The target is the PDZ domain of human membrane-associated guanylate kinase, WW and PDZ domain-containing protein 2.

Target sequence: STTLKKSNMGFGFTIIGGDEPDEFLQVKSVIPDGPAAQDGKMETGDVIVYINEVCVLGHTHADVVKLFQSVPIGQSVNLVLCRGY

Starting binder, a nanobody, with residues in both chains numbered in order from the first letter shown: QVQLVESGGGSVQAGGSLRLSCAASGSVDDLDSMGWYRQAPGKQRELVAAINFFGRLRYADFVKGRFTISRDNAKNTVYLQMNSLKPEDTAVYYCKARESYRAGSYRREDYWGQGTQVTVSS

Co-folded model of the target and the binder:
């Protein structure tokens, strides 16, 4: 897992997925010099399993936007990632 | 902002083949999926095929293995190989690209090409 602090530019990574019921949310890129890059744990292809205490497997793009938007700038989010599939 | 340019459309007799291309330019590093939609006169635009950044494929049921989508990430170009074409495949074919979602932002954008006509005569 990892903990990222929200900046005025977000969490420093991009994701894809959540467009179909069986589509997982995966990290596409880690933005250089952003929170995720500074943390150093996130990699392209990682599947996002939890956002804080919420299991997001099977969740939609809209659900995920709400979860990340609810975090104020300067506050952190805890992520659980799955790798190696 | 992303620009999409389609090519490869045209007229063909039933049973024939066409290969569509769509090249993306501009802010292409943010793109997730690319794909093809079509719209016949008097109908709604419908999905034909899509491929995401990691290669996950989607095809509409009417494709039934006749069309193959592929993607060259180095060129930011998506292709649609259309075989065994039928008159009901006649439509304007539109390229679509969708941004990846930047975590913490509001939403992602969709981009559309201008469309290329495909006409299949019997």
């Amino acid at each position: 897992s990892t903990t990222l602090k929200k900046s005025n530019m977000g969490f420093g990574f991009t994701i894809i997925g959540g467009d179909e019921p069986d589509e997982f949310l995966q990290v596409k890129s880690v933005i250089p010099d952003g929170p995720a890059a500074q943390d150093g744990k996130m990699e392209t292809g990682d599947v996002i399993v939890y956002i804080n205490e919420v299991c997001v497997l099977g969740h939609t793009h809209a659900d995920v936007v709400k979860l990340f938007q609810s975090v104020p700038i300067g506050q952190s989010v805890n992520l659980v990632l799955c790798r190696g599939y | 902002q992303v620009q999409l340019v389609e090519s490869g459309g045209g007229s063909v007799q039933a049973g024939g083949s066409l290969r569509l291309s769509c090249a993306a330019s501009g802010s292409v590093d943010d793109l997730d999926s690319m794909g093809w939609y079509r719209q016949a006169p008097g109908k709604q635009r419908e999905l034909v095929a899509a491929i995401n950044f990691f290669g996950r494929l989607r095809y509409a049921d009417f494709v039934k293995g006749r069309f193959t989508i592929s993607r060259d990430n180095a060129k930011n170009t998506v292709y649609l190989q259309m075989n065994s074409l039928k008159p009901e495949d006649t439509a304007v074919y539109y390229c679509k690209a969708r941004e990846s979602y930047r975590a913490g932002s509001y939403r992602r954008e969709d981009y559309w090409g201008q469309g290329t006509q495909v006409t299949v005569s019997s």

Every structure and every verdict on binding below is computed; no laboratory affinity measurement backs any of them.

What happens when F54, in the binder's CDR2, is shortened to isoleucine, F54I? The edit is predicted to impair binding, so the starting design remains the running best. F54 lies against the target's I16, Q26, T44 and G45, a mostly uncharged patch. I54 is also greasy, but the model doesn't place it with confidence. A likely reason is that isoleucine lacks the broad aromatic ring that covers this patch.

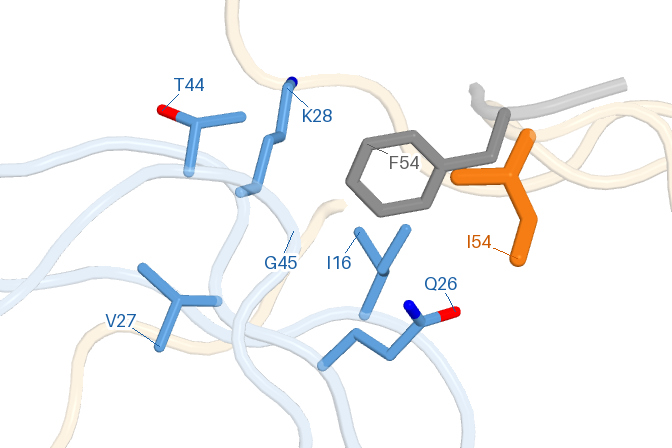
The edit F54I in close-up, with the old side chain in gray, the new one in orange and the target's I16, Q26, V27, K28, T44 and G45 in blue. Here and below, any dashes link polar atoms that lie close in one sampled model; the discussion ignores those that don't recur across predictions.

In CDR3, what does S105L do, trading a small polar side chain for a larger greasy one? Predicted binding is stronger, and the edit is carried forward. S105 meets the target only through its backbone, which hydrogen-bonds to Q69. L105 keeps that bond and adds side-chain contact with M9 and G10. The gain probably comes from covering the greasy side chain of M9, which serine leaves alone.

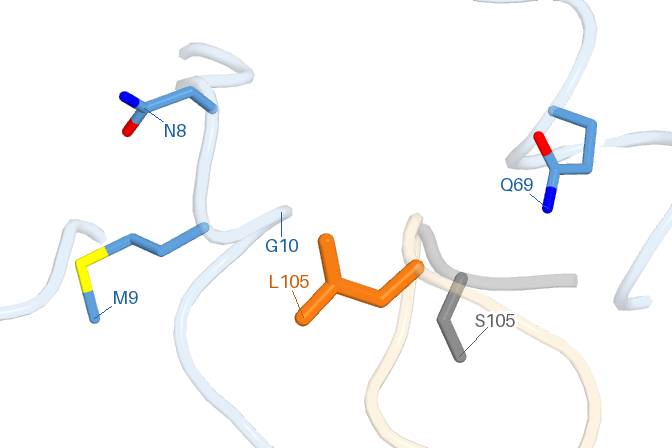
The edit S105L in close-up, with the target's N8, M9, G10 and Q69.

Can a small polar side chain stand in for the tyrosine at CDR3 position 101, as in Y101N? This variant scores below the running best and is dropped. Y101 pairs its backbone with that of I15 and rests its ring on I15, H61 and V65. N101 keeps the backbone pairing and gains a hydrogen bond to H61, but its packing on all three residues is gone. Elsewhere, the binder's S100 picks up contact with K28. The new contacts seem not to make up for the lost ring.

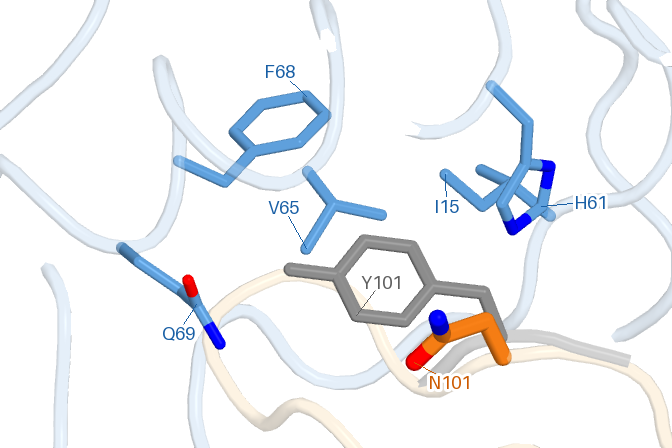
The edit Y101N in close-up, with the target's I15, H61, V65, F68 and Q69.

What if G104, in CDR3, gains a long, negatively charged side chain through G104E? The edit is predicted to be very harmful, and glycine stays. G104 has only light contact with the target's K6, G10, F11, F68 and Q69. E104 has no reliably modelled position, even with the positive charge of K6 nearby. Its bulk is the likelier problem, in a place where the binder had no side chain at all.

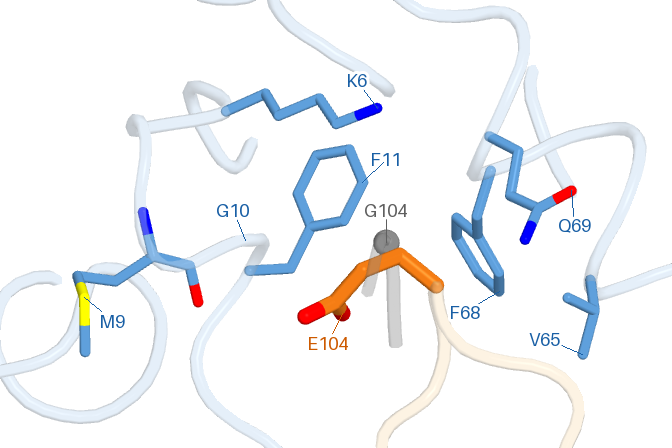
The edit G104E in close-up, with the target's K6, M9, G10, F11, V65, F68 and Q69.

Back at position 101, how does histidine do, a smaller ring that is also polar? Y101H is expected to be a weaker binder, and the tyrosine is kept. The contacts don't account for this: H101 retains the backbone pairing with I15 and still packs against I15, H61 and V65. One possibility is that the smaller ring covers less of the target within those same contacts.

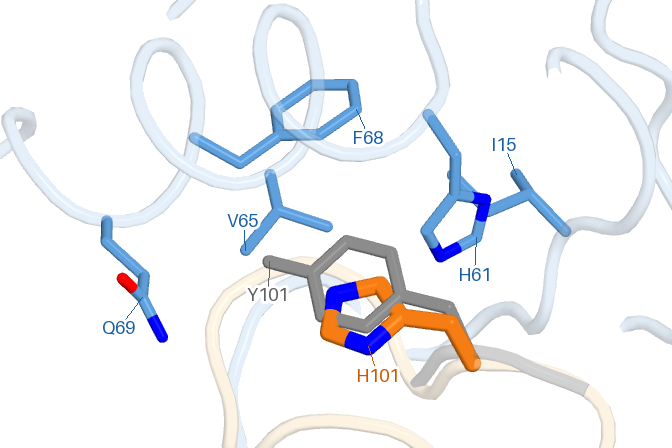
The edit Y101H in close-up, with the target's I15, H61, V65, F68 and Q69.

What does R58K change in CDR2, where one positively charged side chain replaces another? Next to nothing: the edit is predicted to be harmless, but it brings no gain, so R58 stays in the running best. Arginine and lysine both pack against the target's E20 and form a salt bridge with it. The shared positive charge is probably what matters here.

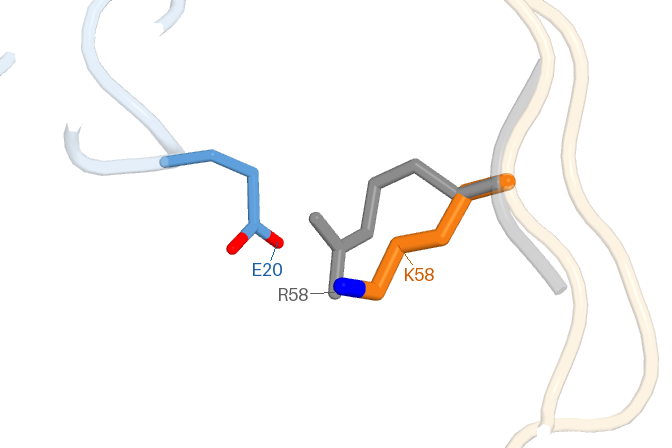
The edit R58K in close-up, with the target's E20.

Does a bulkier greasy side chain suit CDR3 position 103, as in A103I? Predicted binding is much weaker, and the alanine is retained. A103 pairs its backbone with F11 and F13, while its small side chain touches F11, F13 and F68. The model finds no dependable placement for I103. Isoleucine matches these phenylalanines in character, so size is the likelier obstacle.

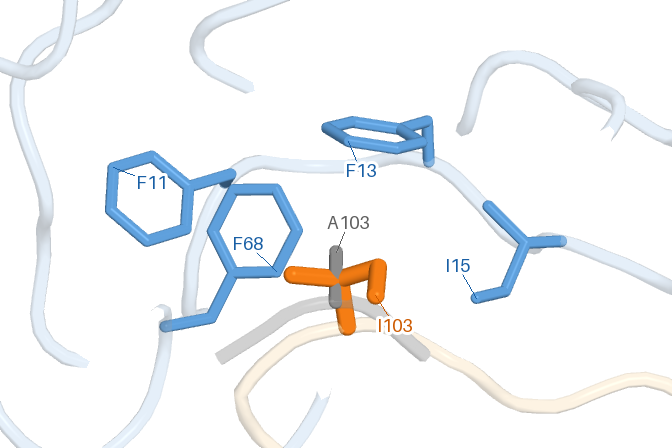
The edit A103I in close-up, with the target's F11, F13, I15 and F68.

How much of the leucine at position 105 is needed? L105V trims it slightly, and the trimmed version scores below the running best, so leucine stays. L105 covers M9 and G10, and its backbone bonds to Q69. V105 touches only M9, and the bond to Q69 is no longer seen. Valine is greasy too, but it is probably too short to cover the same ground.

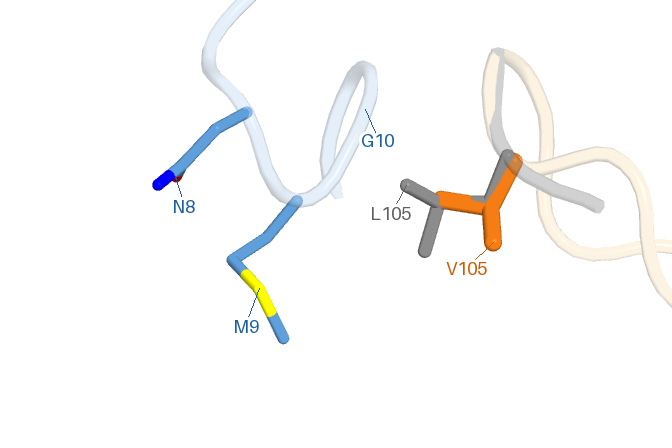
The edit L105V in close-up, with the target's N8, M9 and G10.

What if position 104 receives the smallest possible side chain, a single methyl group, through G104A? Even this edit is predicted to be harmful, though less so than the glutamate, and G104 is kept. The glycine's light contacts with K6, G10, F11, F68 and Q69 give way to an alanine that the model can't place with confidence. That fits a spot with little spare room.

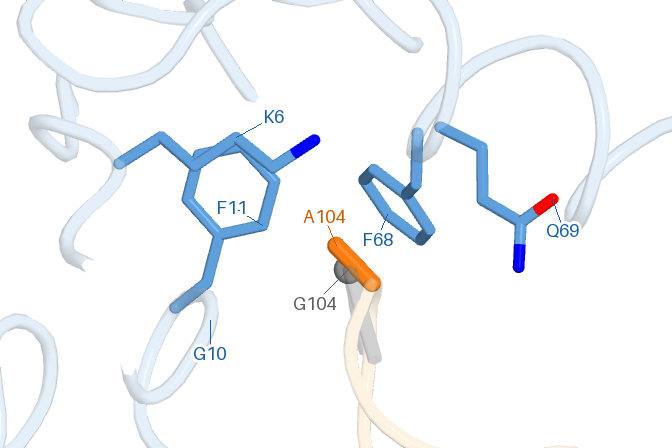
The edit G104A in close-up, with the target's K6, G10, F11, F68 and Q69.

Would a greasy side chain without a ring serve at position 101, as in Y101L? It is predicted to impair binding severely, more than asparagine or histidine does, and the tyrosine remains. Y101 offers both its backbone pairing with I15 and its ring against I15, H61 and V65. For L101 there is no trustworthy position to compare. Greasiness alone, it seems, can't replace the large aromatic ring.

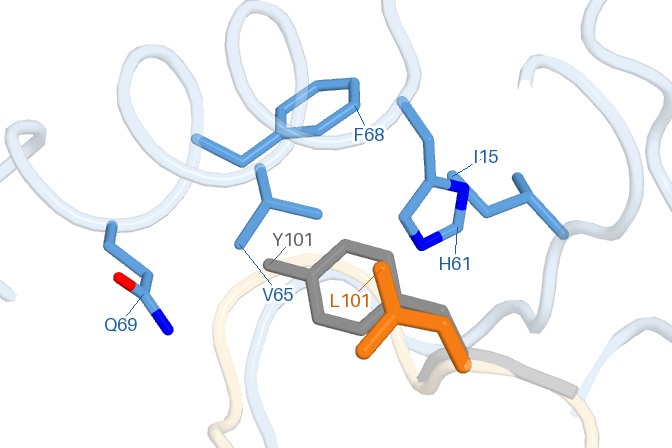
The edit Y101L in close-up, with the target's I15, H61, V65, F68 and Q69.

In CDR2, what follows when F53 becomes positively charged through F53K? The edit is expected to make a much weaker binder, and F53 stays. The phenylalanine packs on the target's K28. With lysine there, the modelled position is uncertain. Two positive charges brought near each other would tend to repel, and the ring that covered K28 is gone as well; either could explain the drop.

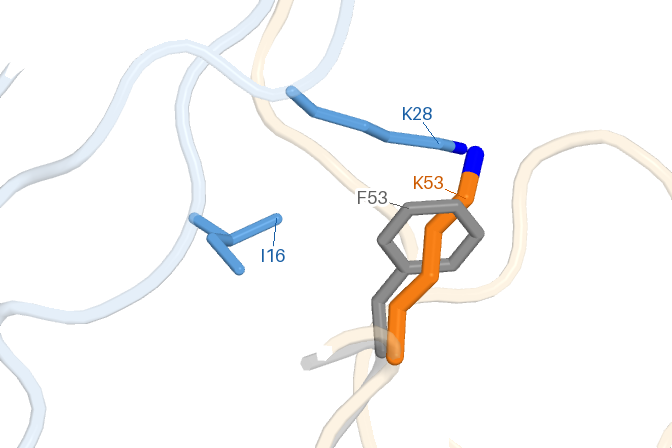
The edit F53K in close-up, with the target's I16 and K28.

Could an aromatic ring at position 103 join the target's own phenylalanines, as in A103Y? Predicted binding falls sharply, as it does with isoleucine, and the alanine holds its place. A103 contacts F11, F13 and F68 and pairs its backbone with the first two. Y103 has no confidently modelled position. Two side chains of different shape do badly here, and what they share is being much larger than alanine.

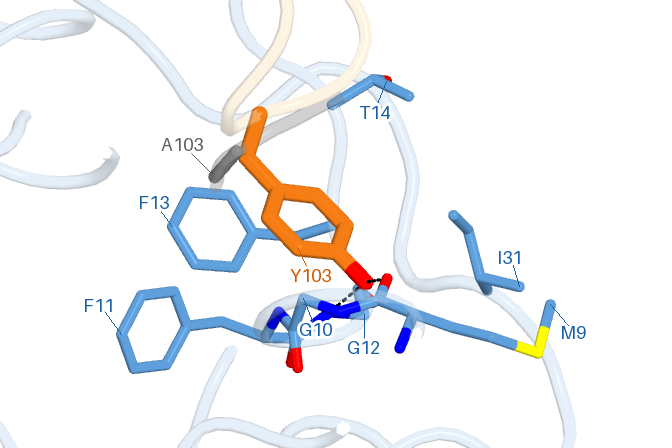
The edit A103Y in close-up, with the target's M9, G10, F11, G12, F13, T14 and I31.

What does reversing a charge do in CDR3, with R107D? The edit is predicted to improve binding, and it joins S105L in the running best. R107 only grazes the target's V65. D107 forms a hydrogen bond to H61 and packs on both H61 and V65. Nearby, G104 gains a backbone hydrogen bond to K6, while Y101 loses its packing on I15. The new polar contact with H61 is a plausible source of the gain, though the other shifts may contribute.

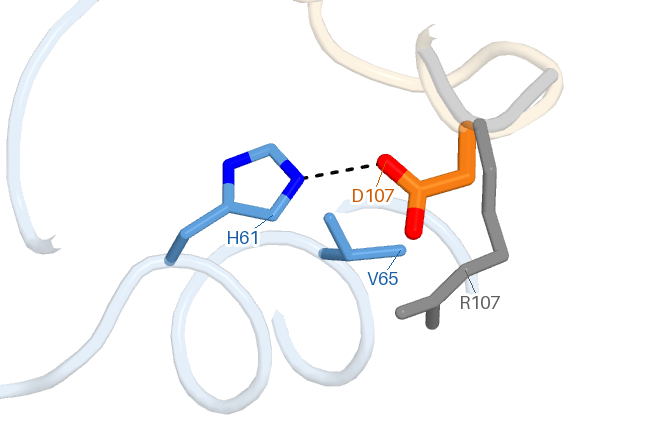
The edit R107D in close-up, with the target's H61 and V65.

Does a larger aromatic ring help at neighboring position 106, as in Y106W? It makes no real difference to predicted binding, and Y106 stays. Both the tyrosine and the tryptophan only skim the target's Q69. With so little contact on either side of the swap, a flat result is unsurprising.

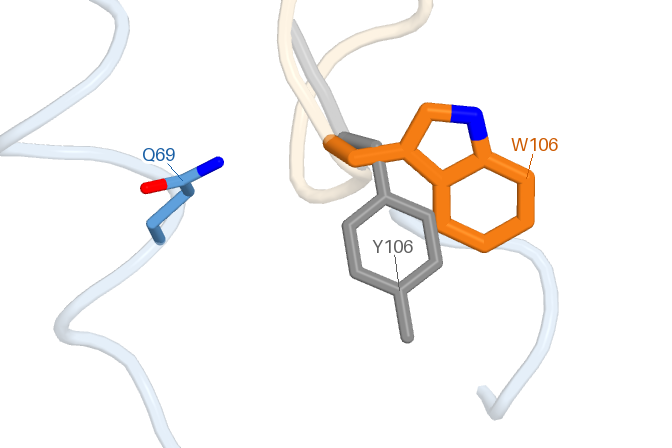
The edit Y106W in close-up, with the target's Q69.

Position 104 now has its backbone bond to K6. How does it take a long, greasy, uncharged side chain, G104M? Very poorly: the variant scores far below the running best, and glycine is kept. M104 has no reliable modelled position, and the bond to K6 is not seen with it. Charged, tiny and greasy side chains have all done harm here, so the likeliest common cause is the lack of space.

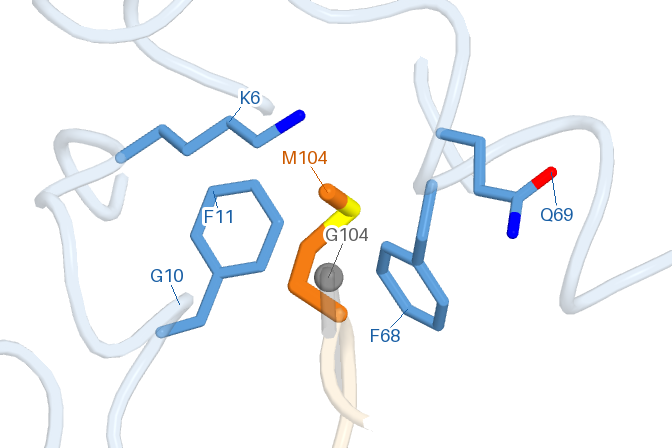
The edit G104M in close-up, with the target's K6, G10, F11, F68 and Q69.

In CDR1, what happens when D32 loses its side chain altogether, through D32G? Predicted binding is stronger, and the edit is carried forward. D32 packs on I16 but also places a negative charge near the target's D19. G32 hardly touches I16, yet N52 now packs there, and S100 makes contact with K28. Relief from the repulsion between like charges probably helps, though the new contacts could share the credit.

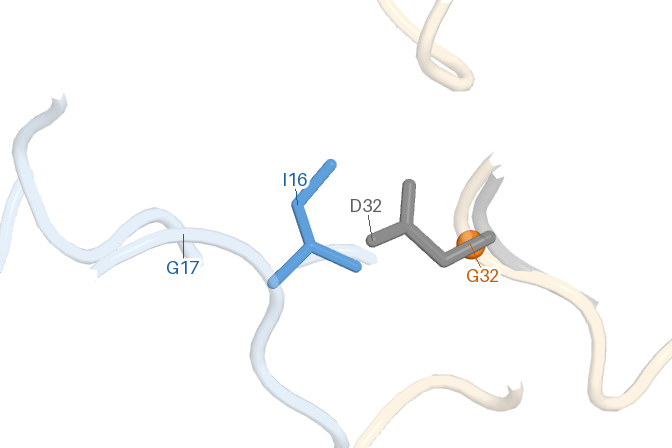
The edit D32G in close-up, with the target's I16 and G17.

Which design stands as the overall best? It is the starting nanobody with S105L, R107D and D32G, and it is predicted to bind far more strongly than the start, on a modelled interface that is only moderately confident.

Final binder sequence: QVQLVESGGGSVQAGGSLRLSCAASGSVDDLGSMGWYRQAPGKQRELVAAINFFGRLRYADFVKGRFTISRDNAKNTVYLQMNSLKPEDTAVYYCKARESYRAGLYDREDYWGQGTQVTVSS

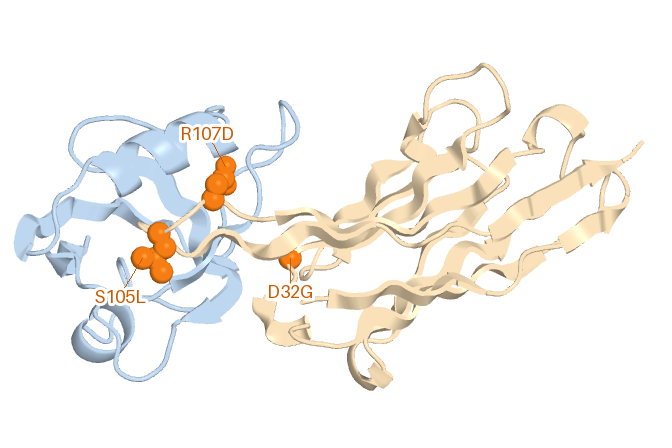
The whole final complex, with the target in pale blue, the binder in pale orange and the side chains that differ from the start as orange spheres.

So what does this target want from a binder? The predictions favor a CDR3 that lies close along F11, F13 and I15, with small residues where space is short. Position 104 should stay glycine, since alanine, glutamate and methionine are all predicted to do harm. Position 103 should stay small, since isoleucine and tyrosine both fare much worse than alanine. Position 101 calls for tyrosine beside H61 and V65: asparagine, histidine and leucine each fall short, although histidine's contacts look much the same. At position 105, leucine over M9 and G10 is favored above both serine and valine.

In CDR2, the predictions favor phenylalanine at 54, against I16, Q26, T44 and G45, and at 53, against K28, where a lysine is best avoided. Only one replacement was tried at each. Position 58 needs a positive charge facing E20, and arginine and lysine serve equally well.

Charge deserves attention near D19 and H61. Aspartate at 107, beside H61, is favored over arginine, and a negative charge at 32, close to D19, is better removed, though contacts shifted elsewhere in both cases. R98 and R108 form salt bridges with D19, and R56 forms one with D22. These look worth keeping, but none of the three was varied, so their value is only inferred. Position 106 barely meets the target and seems to offer little to gain.